Interviewer: The target is a phage related protein from Bartonella bovis: MSNVIPWIRFYLDDWASGTGGMTPEQRGIYIMLLICMYDKKSPVKEDFKTLARVCNCTEKKLATVVDYLIKNDKLVQTNEGLWNLRVEEELKEAAFIQEQEENYGN

The starting design is a 66-residue minibinder: GANESDDNVVVISIDEFKRKAQEAMDQAEDEMEESGYSSGPGDMDDEAFDLFLDTFMELLLKKLAE

Modelled complex:
Amino acid sequence: MSNVIPWIRFYLDDWASGTGGMTPEQRGIYIMLLICMYDKKSPVKEDFKTLARVCNCTEKKLATVVDYLIKNDKLVQTNEGLWNLRVEEELKEAAFIQEQEENYGN
Amino acid sequence: GANESDDNVVVISIDEFKRKAQEAMDQAEDEMEESGYSSGPGDMDDEAFDLFLDTFMELLLKKLAE
């Protein structure tokens, strides 16, 4: 019960426009990393050995795609790992909505 | 309501997002095996891996729109 999962908004048009120039592997790895960030609710450690296994690719391919994503402002590097500002926005918004409902839906 | 007229916004829990992604991944792996690829995505050449990820993405987006 205490593990109420926040609702997030995934904008299909923003996804399409933001990834329109990407290869299938860039898009696929990108969405898998985003899901890791959503699941963890915090930055994902930059451990390419572990992340390559999660993303079902080689470390070399993952490193190349992550470099692309950082250079194209899809990921940011933080002291705690790889992050995404849209994920942060959605998690903050979801937490705010949950607090309102627990406080009688103000 | 007004928000429901916005066709391209998916409101989903993180757990459901993860489940749909896992289902899409599993189905993409099955389709690759049906197409004659004998091992998981980590063993695929670049062409097979692109097909796998394209299939995964198509399936995931379809499941999100359901």
């Amino acid at each position: 019960m205490s593990n109420v999962i926040p609702w997030i908004r995934f904008y299909l048009d923003d996804w399409a426009s933001g990834t329109g120039g990407m290869t299938p592997e860039q898009r696929g790895i990108y969405i898998m990393l985003l899901i890791c960030m959503y699941d963890k609710k915090s930055p994902v450690k930059e451990d390419f050995k572990t992340l390559a296994r999660v993303c079902n690719c080689t470390e070399k391919k993952l490193a190349t795609v992550v470099d692309y994503l950082i250079k194209n402002d899809k990921l940011v590097q933080t002291n705690e790992g790889l992050w995404n500002l849209r994920v942060e926005e959605e998690l903050k918004e979801a937490a705010f909505i949950q607090e309102q409902e627990e406080n009688y839906g103000n | 309501g007004a928000n429901e007229s916005d066709d391209n916004v998916v409101v989903i829990s993180i757990d459901e997002f993860k489940r749909k992604a896992q289902e899409a991944m599993d189905q993409a792996e099955d389709e690759m095996e049906e197409s004659g690829y004998s091992s998981g995505p980590g063993d695929m050449d670049d062409e097979a891996f692109d097909l796998f990820l394209d299939t995964f993405m198509e399936l995931l987006l379809k499941k999100l729109a359901e």

Where do they meet?

Designer: A binder strand pairs with the target's backbone from I8 to L12. Two binder helices cover a nonpolar surface that includes target F10, W15, I31, I35 and Y38, bordered by E25, D39 and N56. Every structure and binding effect here is computed, not measured.

Interviewer: What do the binder mutations I12T, D50N and L64F do together?

Designer: I12 pairs with and rests on target I8, D50 lies near like-charged target E25, and L64 touches target F10. The mutant is inferior by the score. T12 and F64 keep those contacts, while N50 only grazes the target. Threonine may suit the nonpolar site poorly, but no mutation is isolated.

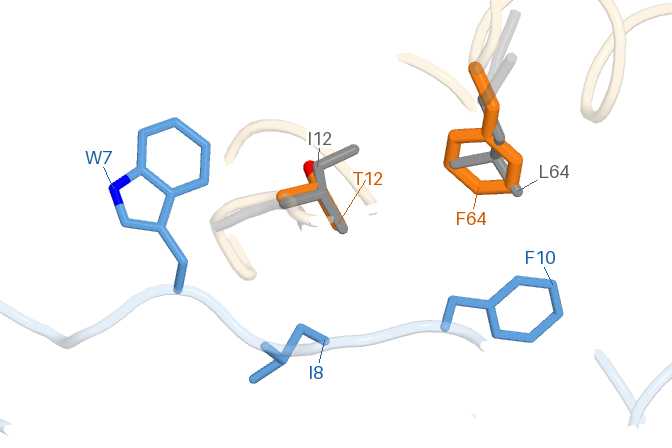
I12T and L64F, with old side chains gray, new ones orange, and target W7, I8 and F10 blue. Here and below, any dashes link polar atoms that lie close in one sampled model; only those that persist from model to model count as bonds in the text.

Interviewer: What about I14R?

Designer: I14 nestles against target P6, I8 and Y38, with a backbone hydrogen bond to P6. Computed binding goes down sharply. No reliable bound structure emerges, plausibly because this nonpolar niche accommodates a charge badly.

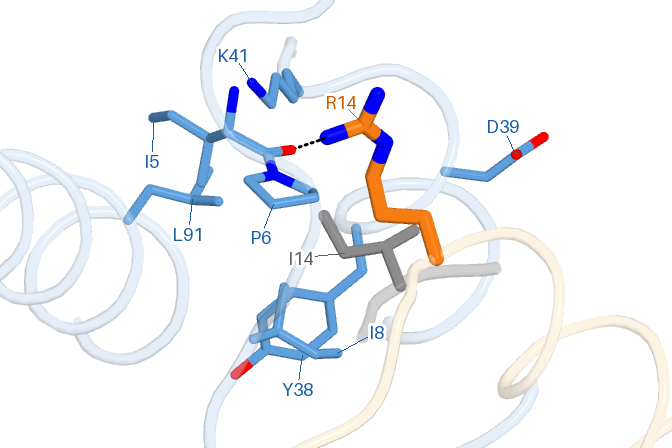
I14R near target P6, I8 and Y38.

Interviewer: And I14L, in the same niche?

Designer: It is predicted to be very damaging. Leucine keeps the backbone bond and touches target I5, I8, Y38 and K41, but no longer packs against P6. Shape apparently matters here as well as hydrophobicity.

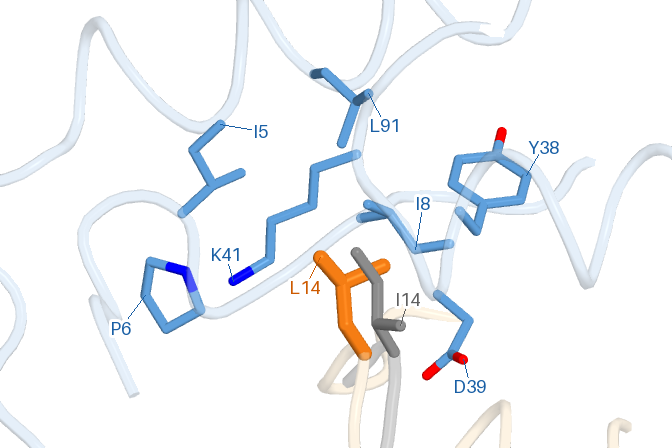
I14L beside target I5, I8, Y38 and K41.

Interviewer: How does S13R fare?

Designer: S13 lies against target W7. Computed binding is about unchanged, so serine stays. Arginine also rests on W7, apparently adding little.

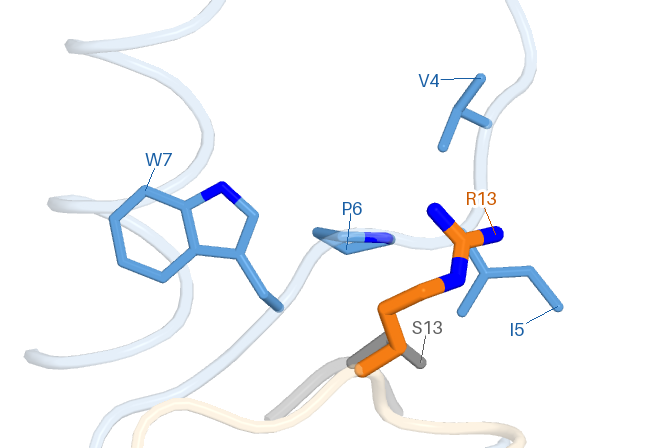
S13R beside target P6 and W7.

Interviewer: What about I12Y with M57A?

Designer: I12 sits on target I8, and M57 spans target W15, R27 and I31. The mutant is far inferior by the score, with no dependable pose. Tyrosine could crowd the strand, alanine could leave a cavity, or both.

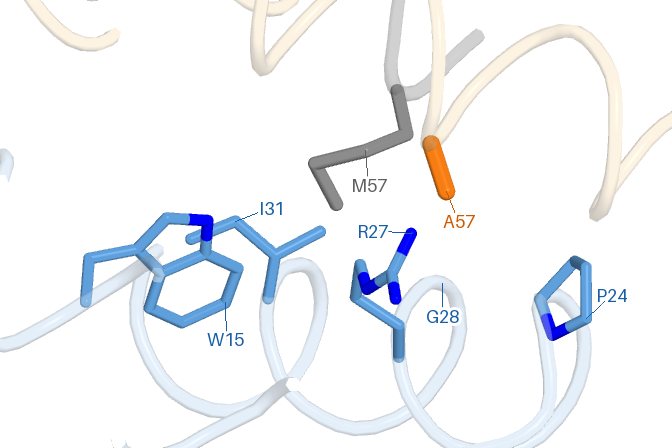
M57A near target W15, R27 and I31.

Interviewer: And S13I with E29R?

Designer: S13 touches target W7, while E29 just brushes target N56. Computed binding goes down. R29 hydrogen-bonds to N56, but I13 only skims W7, and binder F17 loses target I8. The lost packing may outweigh the gains.

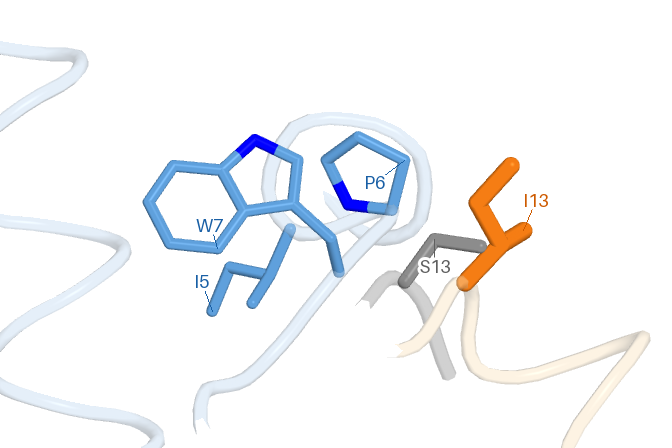
S13I near target I5, P6 and W7.

Interviewer: What happens with V10W and P41T?

Designer: V10 pairs with target F10 and leans on target L12, while P41 meets target N56. The combination is predicted to be severely damaging. The binder has no reliable placement, so an oversized tryptophan or an altered loop are only guesses at the cause.

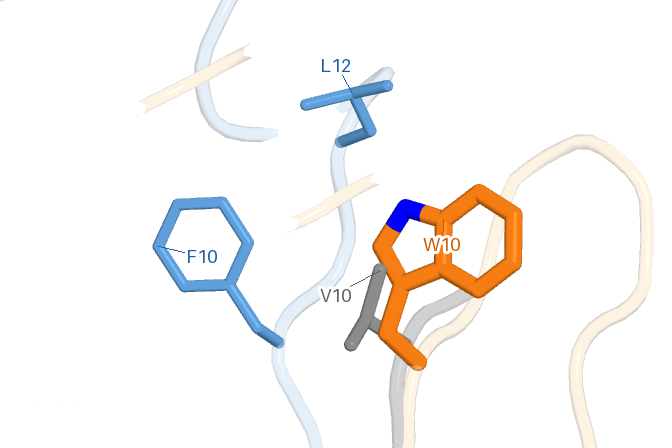
V10W beside target F10 and L12.

Interviewer: What of S13F, I14T and K18T?

Designer: S13 touches target W7, I14 fills its niche, and K18 forms a salt bridge with target D39. Computed binding goes down steeply, and the complex is uncertain. The threonines make position 14 more polar and position 18 uncharged, and either could contribute.

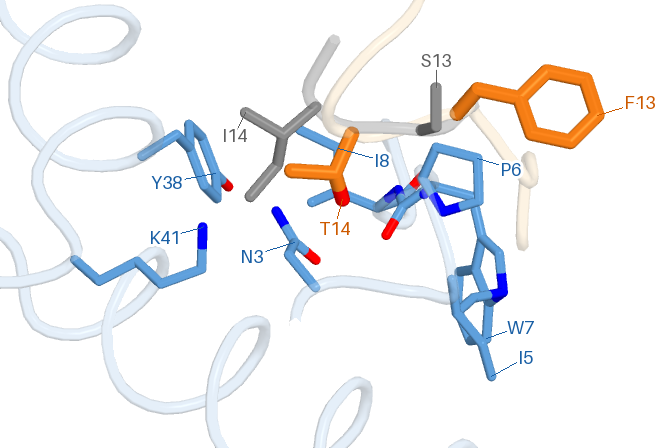
I14T and S13F near target P6, W7, I8 and Y38.

Interviewer: And I12V with F17W?

Designer: I12 contacts target I8, and F17 sits among target I8, F10, I35 and Y38. By the score, this mutant is far inferior. Both replacements keep those partners, so the contacts explain little, though the larger ring may fit poorly.

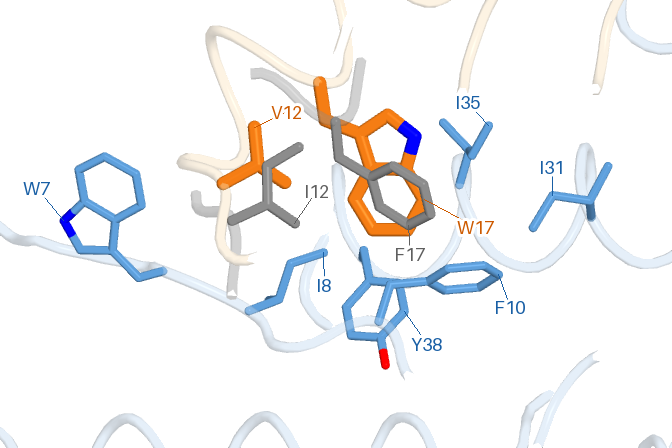
F17W and I12V among target I8, F10, I35 and Y38.

Interviewer: How about G42D, D50N and L53Y?

Designer: G42 grazes target N56 and T58, D50 is near target E25, and L53 touches target P24 and E25. Computed binding goes up, making this the best design so far. Y53 keeps leucine's partners, adds target G28 and I29, and hydrogen-bonds to the backbone of target C55 and N56. N50 drops the negative charge and rests on P24, while D42 hardly meets T58. Tyrosine's reach and reduced repulsion are plausible reasons, but the credit belongs to the trio.

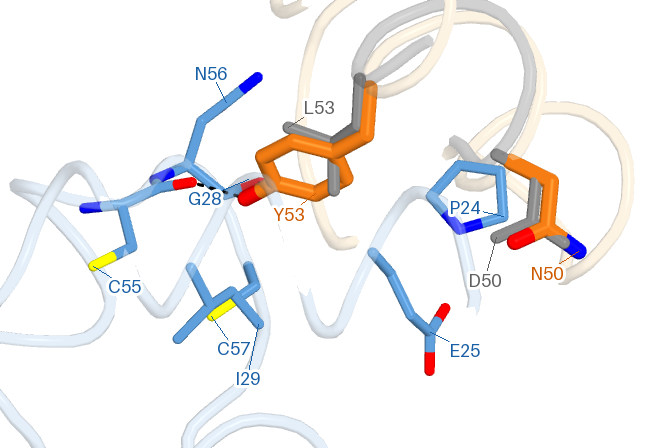
L53Y and D50N near target P24, E25, I29, C55 and N56.

Interviewer: With those carried forward, what does F52S do?

Designer: F52 lies against target N56. The mutation is predicted to be damaging. Serine makes no lasting target contact, suggesting that the ring provides useful cover.

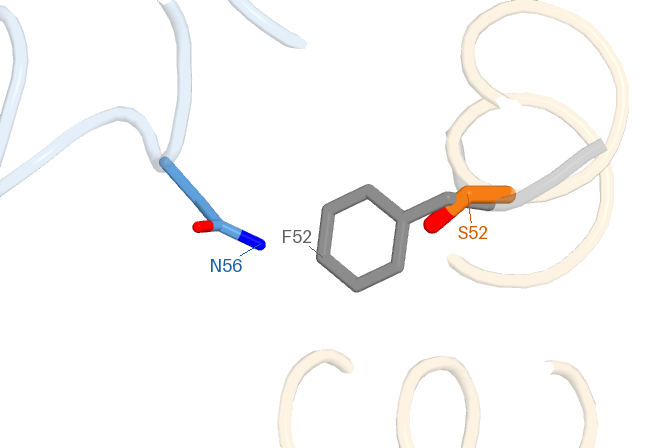
F52S beside target N56.

Interviewer: And F49A?

Designer: F49 now touches target C57 and K61. The mutant is superior by the score and becomes the best design so far. Alanine merely brushes target E25, and binder D46 loses its salt bridge to K61. The contacts don't explain the gain, though removing a ring might ease crowding near binder Y53.

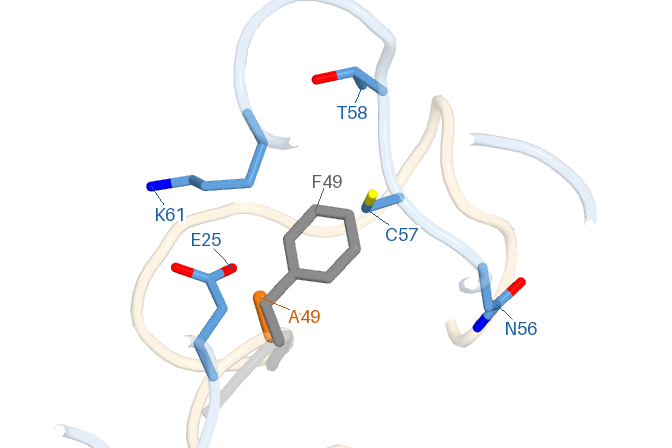
F49A near target E25, C57 and K61.

Interviewer: From there, what about I14W, D42H and N50V?

Designer: I14 now contacts target I8, Y38 and D39. D42 skims target T58, and N50 skims target T23 through E25. Computed binding goes down a long way. H42 remains peripheral, V50 rests on target P24, and W14 adds target P6 and K41, but binder F17 loses Y38. Tryptophan may disturb its neighbours despite touching more of the target, although it is not changed alone.

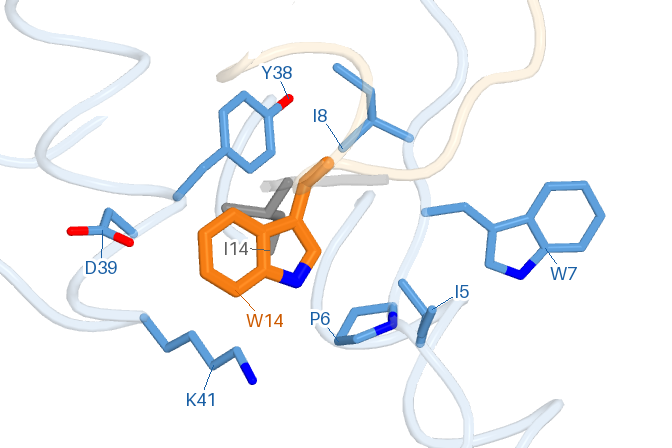
I14W among target P6, I8, Y38, D39 and K41.

Interviewer: What do S5L and V9I do?

Designer: S5 has no stable target partner, and V9 touches target R9 and Y11. The pair is predicted to be tolerated, with no clear change, and is not kept. L5 stays uninvolved, and I9 retains only Y11.

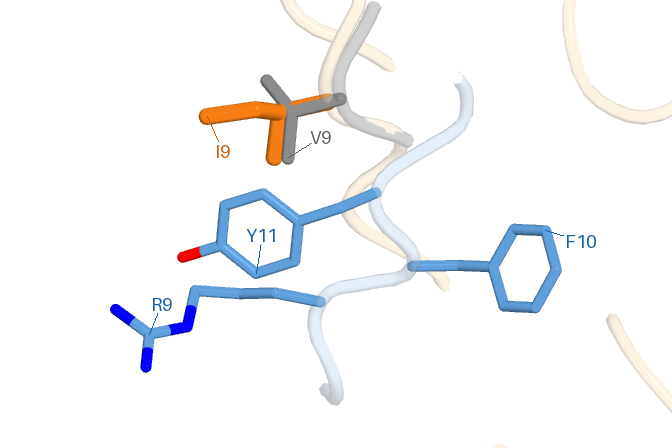
V9I beside target R9, F10 and Y11.

Interviewer: And I12V with L60K?

Designer: I12 pairs with target I8, and L60 touches target I31. The mutant is far inferior by the score and lacks a trustworthy pose. A charge against nonpolar I31 is a likely problem, but I12V also appears in an earlier poor mutant and may share the blame.

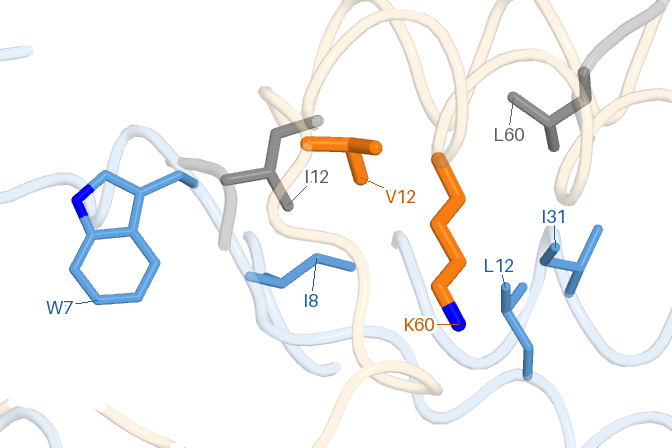
I12V and L60K near target I8 and I31.

Interviewer: What about V9I with E29K?

Designer: V9 touches target R9 and Y11, while E29 now has no consistent target contact. The pair is predicted to be advantageous and is kept. I9 rests on Y11, and K29 grazes target N56. Since V9I with S5L changes little, lysine may be responsible, perhaps by offsetting the binder's negative charge. That is tentative, as its contact is faint and the earlier mutant containing E29R is inferior by the score.

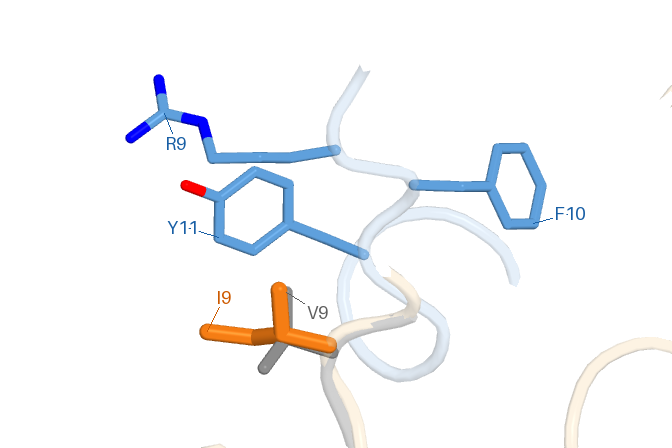
V9I with target R9, F10 and Y11.

Interviewer: Which design is best overall?

Designer: The one carrying V9I, E29K, G42D, F49A, D50N and L53Y. It is far superior to the start by the score, and its interface is confidently predicted: GANESDDNIVVISIDEFKRKAQEAMDQAKDEMEESGYSSGPDDMDDEAANLFYDTFMELLLKKLAE

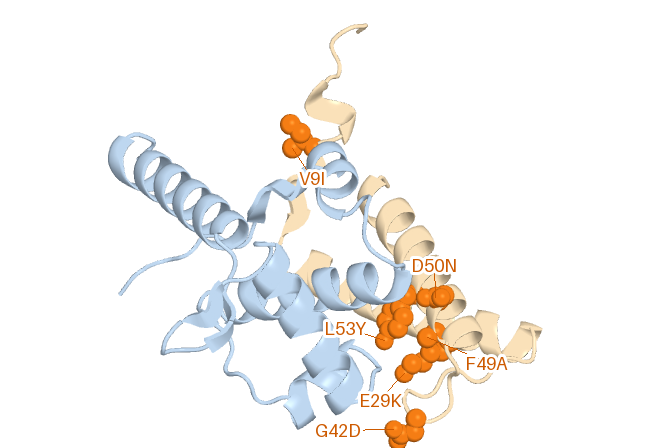
The final complex, with the target pale blue, the binder pale orange, and side chains that differ from the start as orange spheres.

Interviewer: So what does this target want from a binder?

Designer: The predictions favor backbone pairing through binder N8, V10 and I12, with isoleucine at 14 and phenylalanine at 17 against target I8 and Y38, and K18 beside target D39. Nonpolar binder residues M25, F56, M57, L60, L61 and L64 cover the surface around target F10, W15, I31 and M32, though none is varied alone.

Near target E25 and N56, they favor a binder with a small residue at 49 and a ring at 52, along with neutral asparagine at 50 and a tyrosine at 53 that both packs and hydrogen-bonds.

They argue most directly against replacing I14, even with leucine, or trimming F52 to serine. The combined mutants also caution against changing I12, enlarging V10 or F17, shrinking M57, or putting a charge at binder position 60.